Biochemist: A phenylalanine sits amid leucines and isoleucines on the helices of our target, the bacterial protein GrpE, with charged side chains nearby.

The target sequence is: MKKDKIKNKEIVAELKGQLARALADYDNLRKRTEEERQALYKYSSQRIIARFLPLFDMFEAAQNHINDSGLAIAIKECRDLLKEEGVNEIQAGEGEQFDENTQDVVEVVEGGQKGKIKEVVLKGYKYSDGYIIRHAKVKVYGGLTEKQKDENIKKEEKNNG

The starting minibinder is: GKPFDEEEFERVKEDIKNAETLEELVSALVEGLRIIDPSSNEPIKELVEALTELGGDFSDKTAFIRLVRLMGKMILFLLEKAKKEEEEE

Folding the sequences together gives this model.
Amino acid sequence: MKKDKIKNKEIVAELKGQLARALADYDNLRKRTEEERQALYKYSSQRIIARFLPLFDMFEAAQNHINDSGLAIAIKECRDLLKEEGVNEIQAGEGEQFDENTQDVVEVVEGGQKGKIKEVVLKGYKYSDGYIIRHAKVKVYGGLTEKQKDENIKKEEKNNG
Amino acid sequence: GKPFDEEEFERVKEDIKNAETLEELVSALVEGLRIIDPSSNEPIKELVEALTELGGDFSDKTAFIRLVRLMGKMILFLLEKAKKEEEEE
Repeated sequence: MKKDKIKNKEIVAELKGQLARALADYDNLRKRTEEERQALYKYSSQRIIARFLPLFDMFEAAQNHINDSGLAIAIKECRDLLKEEGVNEIQAGEGEQFDENTQDVVEVVEGGQKGKIKEVVLKGYKYSDGYIIRHAKVKVYGGLTEKQKDENIKKEEKNNG
Repeated sequence: GKPFDEEEFERVKEDIKNAETLEELVSALVEGLRIIDPSSNEPIKELVEALTELGGDFSDKTAFIRLVRLMGKMILFLLEKAKKEEEEE
């Protein structure tokens, strides 16, 4: 009687332990599966947005020429949709300092103030968490060349002499 | 000739409005862009390839469909502008 009761108690404890392990394993698998699903969603959205942006650039360029009020509204709706998806334009503007983390140089223009943006050729976009979908493409000033620096030195020497 | 086919314009407009699948909508957008600017085919081809590669497993399908429908609106405005310029000449 007591020996049978003790043996049954040990069997029940063993089964409870196996059940607890199985439930923990199931919960860990569930969590991992959800994390993988969220990563796949983000990856898919990034690819689609990255391929959409060149077309959006074309529509914005067309609007700069035709200046149609209906097209302007549609473009704004598209910007609002991108914002709802957590996509924001990368900060880049004429006269601002070049930022290699968010921008790519497509041309270095001789003269000017070295490292300053001359022109934004293509808008860049990033997620709100900082992940970059597409770098902005900019033209930057390269500063004075060695020839231009030598000419300025000679000019200063002539004025002082 | 007729560089702007009004019958084709109305068909593309209806196809964009009535598209029930992503494939139908993208196909209509390709037709619309070909009318407006034939040189713009490459960017649309890249988008179509991305859509095809991802298949039907999008959990974000609703937002993406809204994006492509906004492209349709923009194409329709460009088509209307092109039609007005043709008539003025």

How do they meet?

Structural biologist: That residue, the target's Phe59, lies against the binder's fourth helix, while the third helix covers the target's Arg51 and Leu55. All structures and outcomes here are computed, and none has been checked by experiment.

Biochemist: Each candidate mutates the best design so far. The first changes leucine 47 to lysine, where the binder's third helix rests on the target's Arg51 and Leu55. What happens?

Structural biologist: Predicted binding is far weaker, and no reliable arrangement of the complex emerges. Lysine probably suffers from bringing a positive charge next to an arginine and a nonpolar surface.

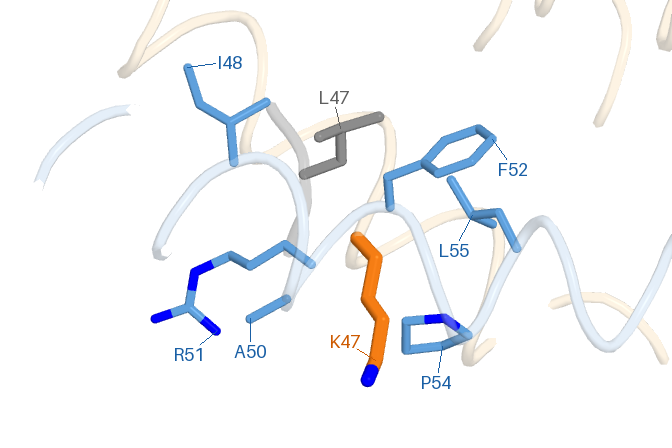
Leucine 47 to lysine, overlaid on the earlier pose, with the old side chain gray, the new one orange and target residues including Arg51 and Leu55 blue. Here and below, any dashes link polar atoms that lie close in one sampled model; some don't hold up in repeat predictions, and the text doesn't count them.

Biochemist: What about glutamate 46 to methionine, glutamate 53 to aspartate and phenylalanine 77 to methionine? On the target, the originals respectively touch Arg51, form a salt bridge with Arg47, and cover Gly70 and Leu71.

Structural biologist: This candidate comes out behind in the prediction. Its placement is uncertain, so I cannot describe new contacts. A shorter acid or a missing aromatic ring could matter, but the effects are inseparable.

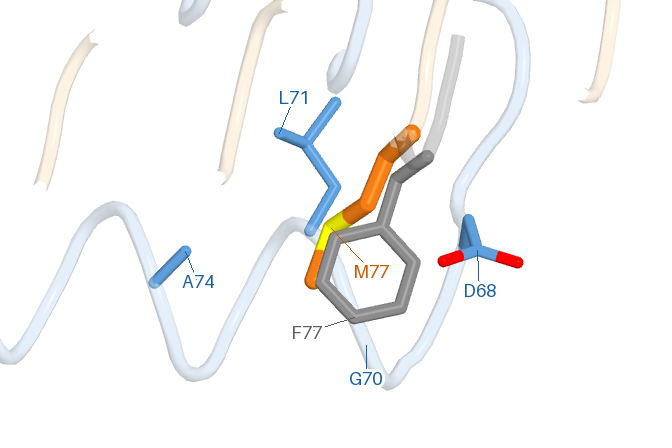
Phenylalanine 77 to methionine, near the target's Gly70 and Leu71.

Biochemist: Next come leucine 51 to phenylalanine, leucine 54 to asparagine and alanine 63 to leucine. The binder's Leu51 has no consistent partner, its loop residue Leu54 meets the target's Ser44 and Ile48, and its fourth-helix Ala63 meets the target's Glu85.

Structural biologist: They give a large predicted gain, and all three are carried forward. Leu63 reaches the target's Ser45, Ile48, Ile49, Leu81 and Glu85. The new phenylalanine only grazes the target's Ile48, and the asparagine its Ser44 and Ile48. Leucine plausibly fills space that alanine leaves empty, though the credit belongs to the set.

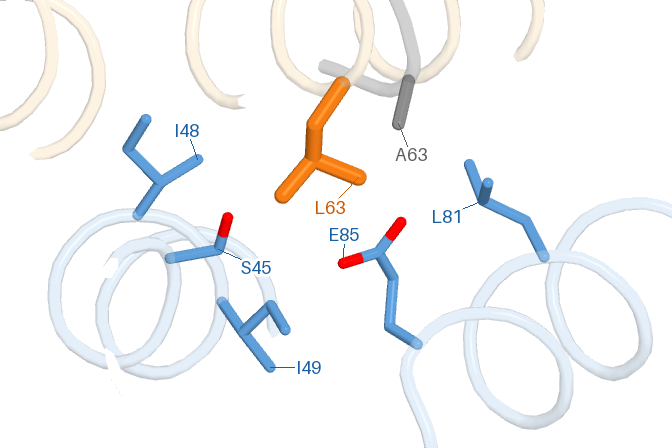
Alanine 63 to leucine, among the target's Ile48, Ile49, Leu81 and Glu85.

Biochemist: Suppose we revert phenylalanine 51 to leucine and asparagine 54 to leucine, change that leucine 63 to isoleucine, and add proline 43 to leucine. The proline, in the third helix, sits against the target's Pro54 and Leu55.

Structural biologist: Computed binding goes down sharply. Leu43 keeps the proline's partners and the reverted residues behave as they originally do, but Ile63 misses the target's Ser45 and Ile48. The binder's Leu47 also loses its packing. Isoleucine's earlier branching may fit poorly, although any of these mutations could contribute.

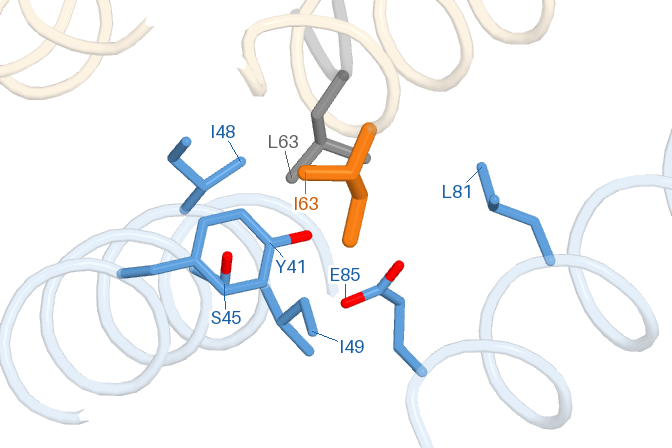
Leucine 63 to isoleucine, with the target's Ser45, Ile48, Ile49 and Leu81.

Biochemist: How about isoleucine 44 to valine alone? That third-helix residue leans on the target's Leu55.

Structural biologist: It is expected to reduce affinity. Valine touches the same leucine, so the contacts offer no clear explanation.

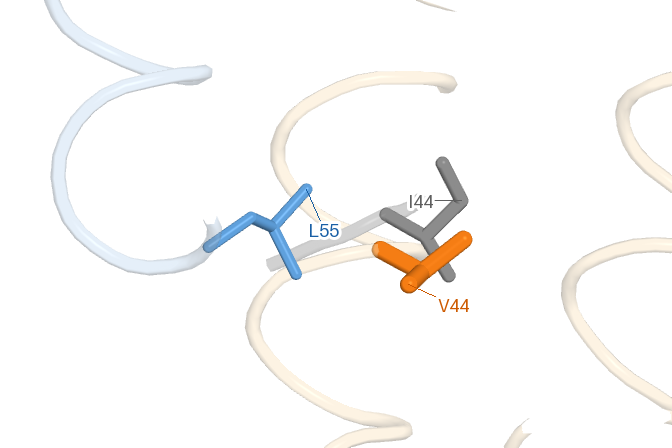
Isoleucine 44 to valine, beside the target's Leu55.

Biochemist: Consider glutamate 53 to arginine, asparagine 54 to alanine, lysine 73 to proline and lysine 81 to arginine. Glu53 and Lys73 form salt bridges with the target's Arg47 and Glu77, Asn54 skims its Ser44 and Ile48, and Lys81 touches its Ile66.

Structural biologist: The predicted loss is large, leaving no dependable model of the complex. Both salt bridges are presumably forfeited, with arginine facing a like charge and proline liable to distort the fourth helix, but no single cause is isolated.

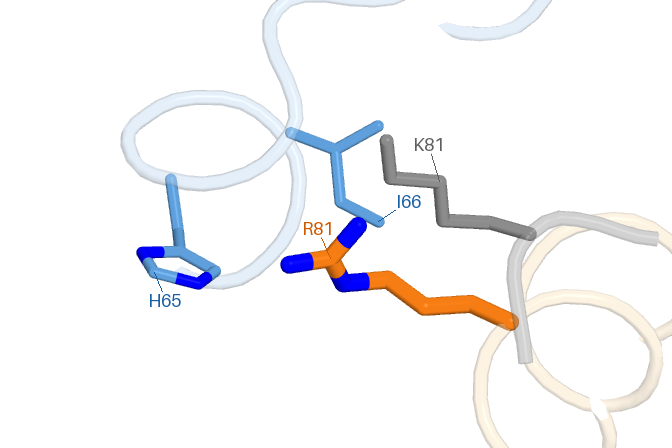
Lysine 81 to arginine, near the target's His65 and Ile66.

Biochemist: The binder's Leu47 now lies against the target's Ile48, Arg51 and Phe52. What does leucine 47 to lysine do in this setting?

Structural biologist: It comes out far behind in the prediction, and the binder cannot be placed with confidence. Burying a charge against isoleucine and phenylalanine probably costs too much, since lysine must shed water with no acidic partner to compensate.

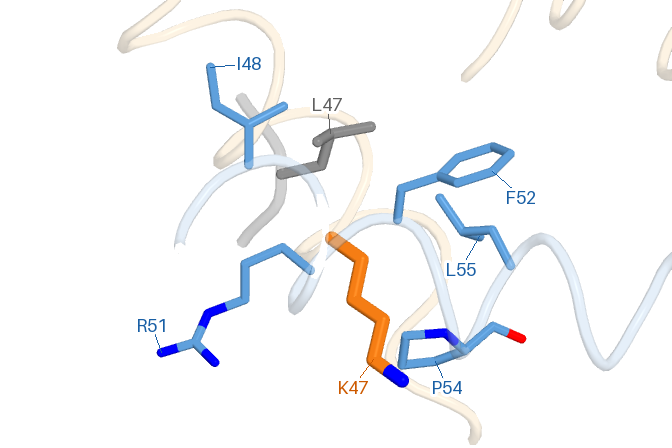
Leucine 47 to lysine, overlaid on the earlier pose by the target's Ile48, Arg51 and Phe52.

Biochemist: And proline 43 to glutamate, at the contact with the target's Pro54 and Leu55?

Structural biologist: Predicted binding is much weaker. Glutamate retains only the target's Leu55, while the binder's Leu33 and Leu47 part from the target's Met58 and Ile48, respectively. A compact, nonpolar ring seems to suit this patch better than a flexible acid.

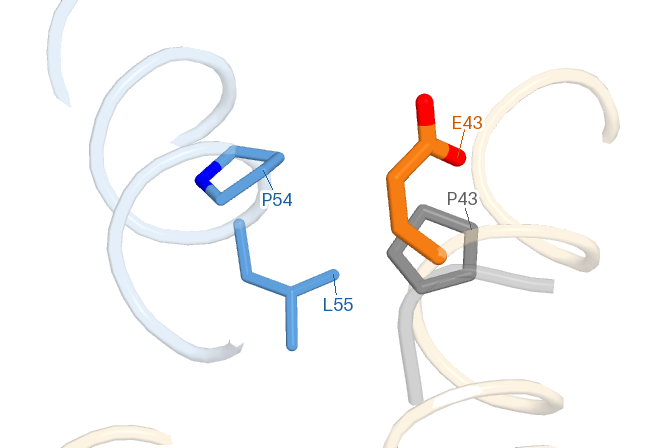
Proline 43 to glutamate, with the target's Pro54 and Leu55.

Biochemist: The binder's Ala50, in the third helix, nestles against the target's Arg47 and Ile48. What follows from alanine 50 to arginine?

Structural biologist: A large predicted loss, without a trustworthy bound structure. Arginine is likely too bulky for the spot, and the target's Arg47 and Arg51 may repel it.

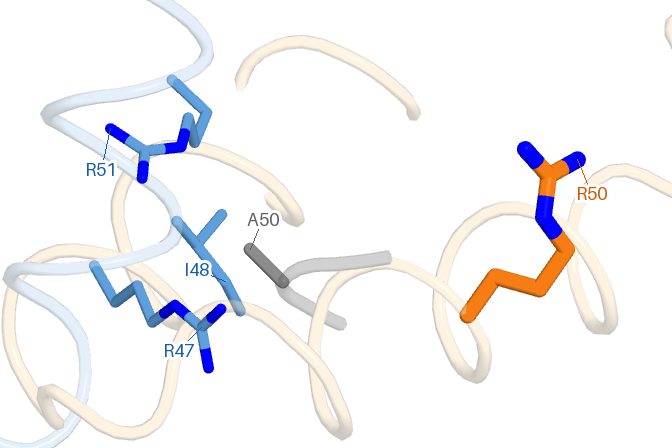
Alanine 50 to arginine, overlaid on the earlier pose by the target's Arg47, Ile48 and Arg51.

Biochemist: Take leucine 63 to serine. The leucine spans the target's Ser45, Ile48, Ile49, Leu81 and Glu85.

Structural biologist: Computed binding goes down steeply, and where the binder sits becomes unclear. This lone mutation shows that the position matters to the model, probably because small, polar serine cannot fill a largely hydrophobic hollow.

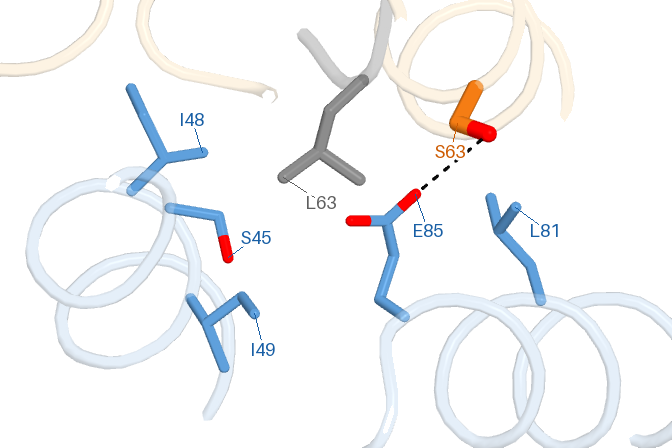
Leucine 63 to serine, among the target's Ile48, Ile49 and Leu81.

Biochemist: What of aspartate 60 to asparagine? Early in the fourth helix, the aspartate hydrogen-bonds to the target's Ser45 and touches its Ile48.

Structural biologist: That comes out ahead in the prediction and becomes the best design so far. Asn60 lies against the target's Tyr41 and Ile48, without the hydrogen bond. The side chains are similar in size, so I suspect that a neutral amide is easier to tuck against those residues than a charged acid.

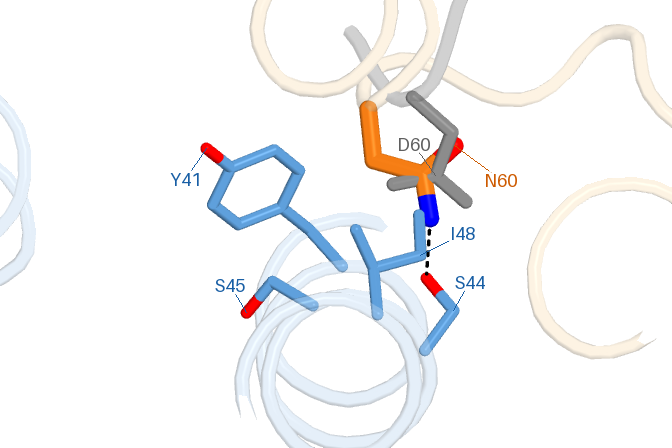
Aspartate 60 to asparagine, near the target's Tyr41, Ser45 and Ile48.

Biochemist: In that design, the binder's Leu47 contacts the target's Ile48, Arg51, Phe52 and Leu55. How does leucine 47 to lysine fare here?

Structural biologist: It is expected to reduce affinity greatly. Lysine ends up by the target's Pro54, Leu55 and Met58, and neighbouring contacts rearrange, with the binder's Leu33 and Asp37 leaving that methionine. The binder apparently shifts to avoid burying the charge.

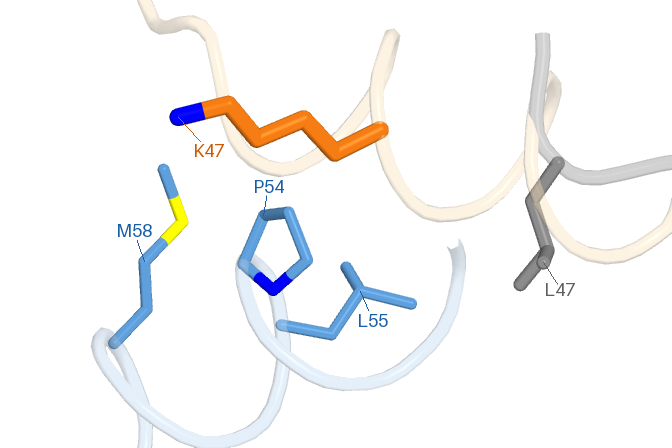
Leucine 47 to lysine, with the old binder overlaid on the new pose near the target's Pro54, Leu55 and Met58.

Biochemist: Now combine proline 43 to isoleucine, leucine 47 to methionine and methionine 74 to phenylalanine. The first two have the partners we have discussed, and Met74, in the fourth helix, touches the target's Phe59, Leu71, Ala74, Ile75 and Cys78.

Structural biologist: Predicted binding is far weaker. On the target, the isoleucine keeps Pro54 and Leu55, the methionine holds only Arg51 and Phe52, and the phenylalanine meets Met58, Phe59 and Leu71 but misses Ala74, Ile75 and Cys78. A rigid ring may not fit where flexible methionine does, though the other mutations could share the blame.

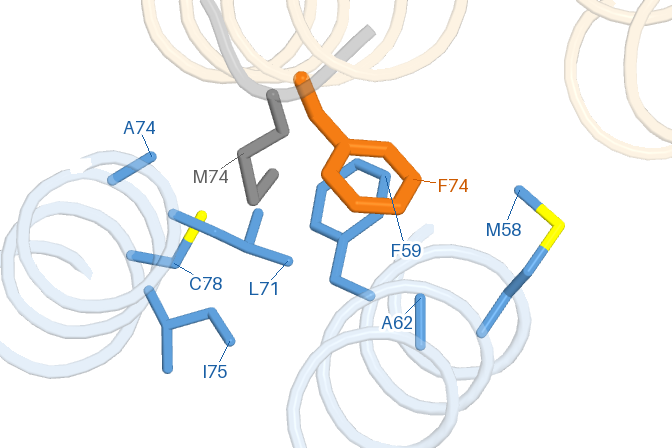
Methionine 74 to phenylalanine, among the target's Met58, Phe59, Leu71, Ile75 and Cys78.

Biochemist: From the second helix, the binder's Leu33 reaches the target's Met58. What about leucine 33 to asparagine?

Structural biologist: The candidate falls far behind in the prediction. Asparagine hardly reaches that methionine, and the binder's Glu46 and Ala50 stop packing against the target's Arg51 and Arg47. Leucine's nonpolar bulk may help seat the neighbouring helix.

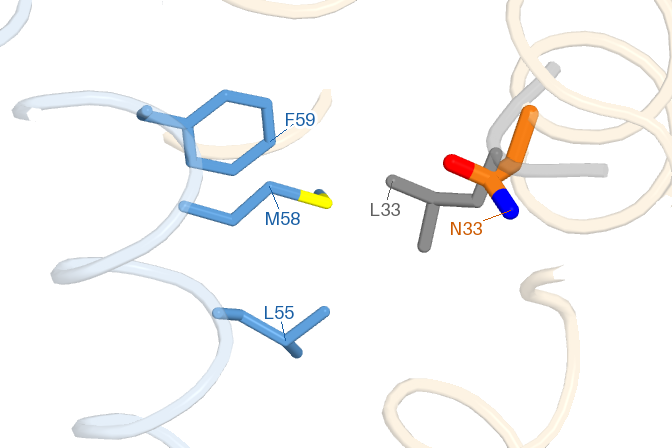
Leucine 33 to asparagine, near the target's Leu55, Met58 and Phe59.

Biochemist: Another candidate has valine 48 to isoleucine, glycine 56 to isoleucine, phenylalanine 58 to alanine and asparagine 60 to serine. Of the originals, only Asn60 consistently touches the target, at Tyr41 and Ile48.

Structural biologist: Computed binding goes up, and all four are kept. Ser60 rests on the target's Ser44 and hydrogen-bonds to the backbone of its Ser45. The loop's Ile56 brushes the target's Ser44 and Ile48, while binder positions 48 and 58 still lack stable contacts. The new hydrogen bond may help offset a lost salt bridge between the binder's Glu46 and the target's Arg51, but serine's share is unknown.

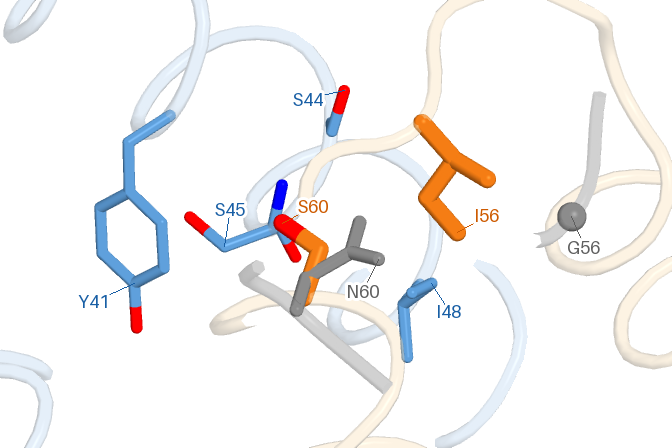
Asparagine 60 to serine and glycine 56 to isoleucine, by the target's Tyr41, Ser44, Ser45 and Ile48.

Biochemist: What about leucine 33 to valine, leucine 47 to glutamine, serine 59 to lysine and serine 60 to aspartate? On the target, the first touches Met58 and Phe59, the second Ile48, Arg51 and Phe52, the third Tyr41, and the fourth Ser44 and Ser45.

Structural biologist: Together they bring a large predicted loss. Val33 and Lys59 have no lasting partners, Gln47 moves to the target's Leu55, and Asp60 merely skims its Ile48. Polarity at binder position 47 and charge at 60 are plausible causes, consistent with the single mutations.

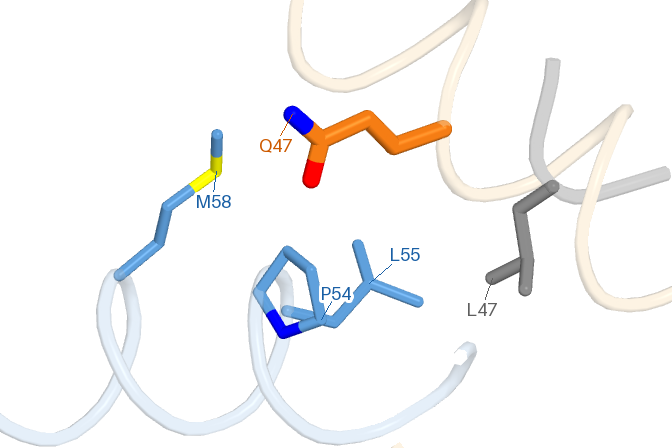
Leucine 47 to glutamine, with the old binder overlaid on the new pose near the target's Pro54, Leu55 and Met58.

Biochemist: Which design is best overall?

Structural biologist: The binder carrying Ile48, Phe51, Asn54, Ile56, Ala58, Ser60 and Leu63. Its predicted binding is far stronger than the starting design's, and its interface is modelled with confidence.

Its sequence is: GKPFDEEEFERVKEDIKNAETLEELVSALVEGLRIIDPSSNEPIKELIEAFTENGIDASSKTLFIRLVRLMGKMILFLLEKAKKEEEEE

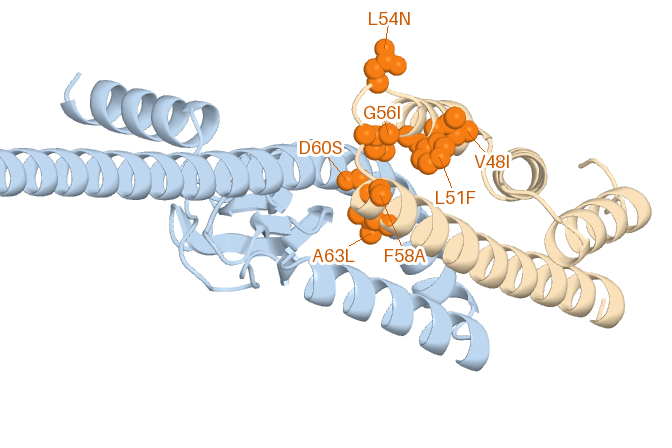
The final complex, with the target pale blue, the binder pale orange and side chains that differ from the start as orange spheres.

Biochemist: So what does this target want from a binder?

Structural biologist: The predictions favor well-fitted nonpolar side chains: leucine at binder position 47 against the target's Ile48 and Phe52, leucine at 63 between its Ile49 and Leu81, and leucine at 33 on its Met58. They also prefer the binder's Pro43 and Ile44 over the target's Leu55, with small alanine at binder position 50 and a neutral polar residue at 60.

The binder's Met71, Met74, Ile75 and Leu78 surround the target's Phe59, and the binder's Glu53, Arg66 and Lys73 pair with the target's Arg47, Glu84 and Glu77, although no candidate isolates their contributions. The predictions argue against charge at binder positions 43 and 47, a bulky positive residue at 50, trimming the isoleucine at 44, and polar replacements for the leucines at 33 and 63.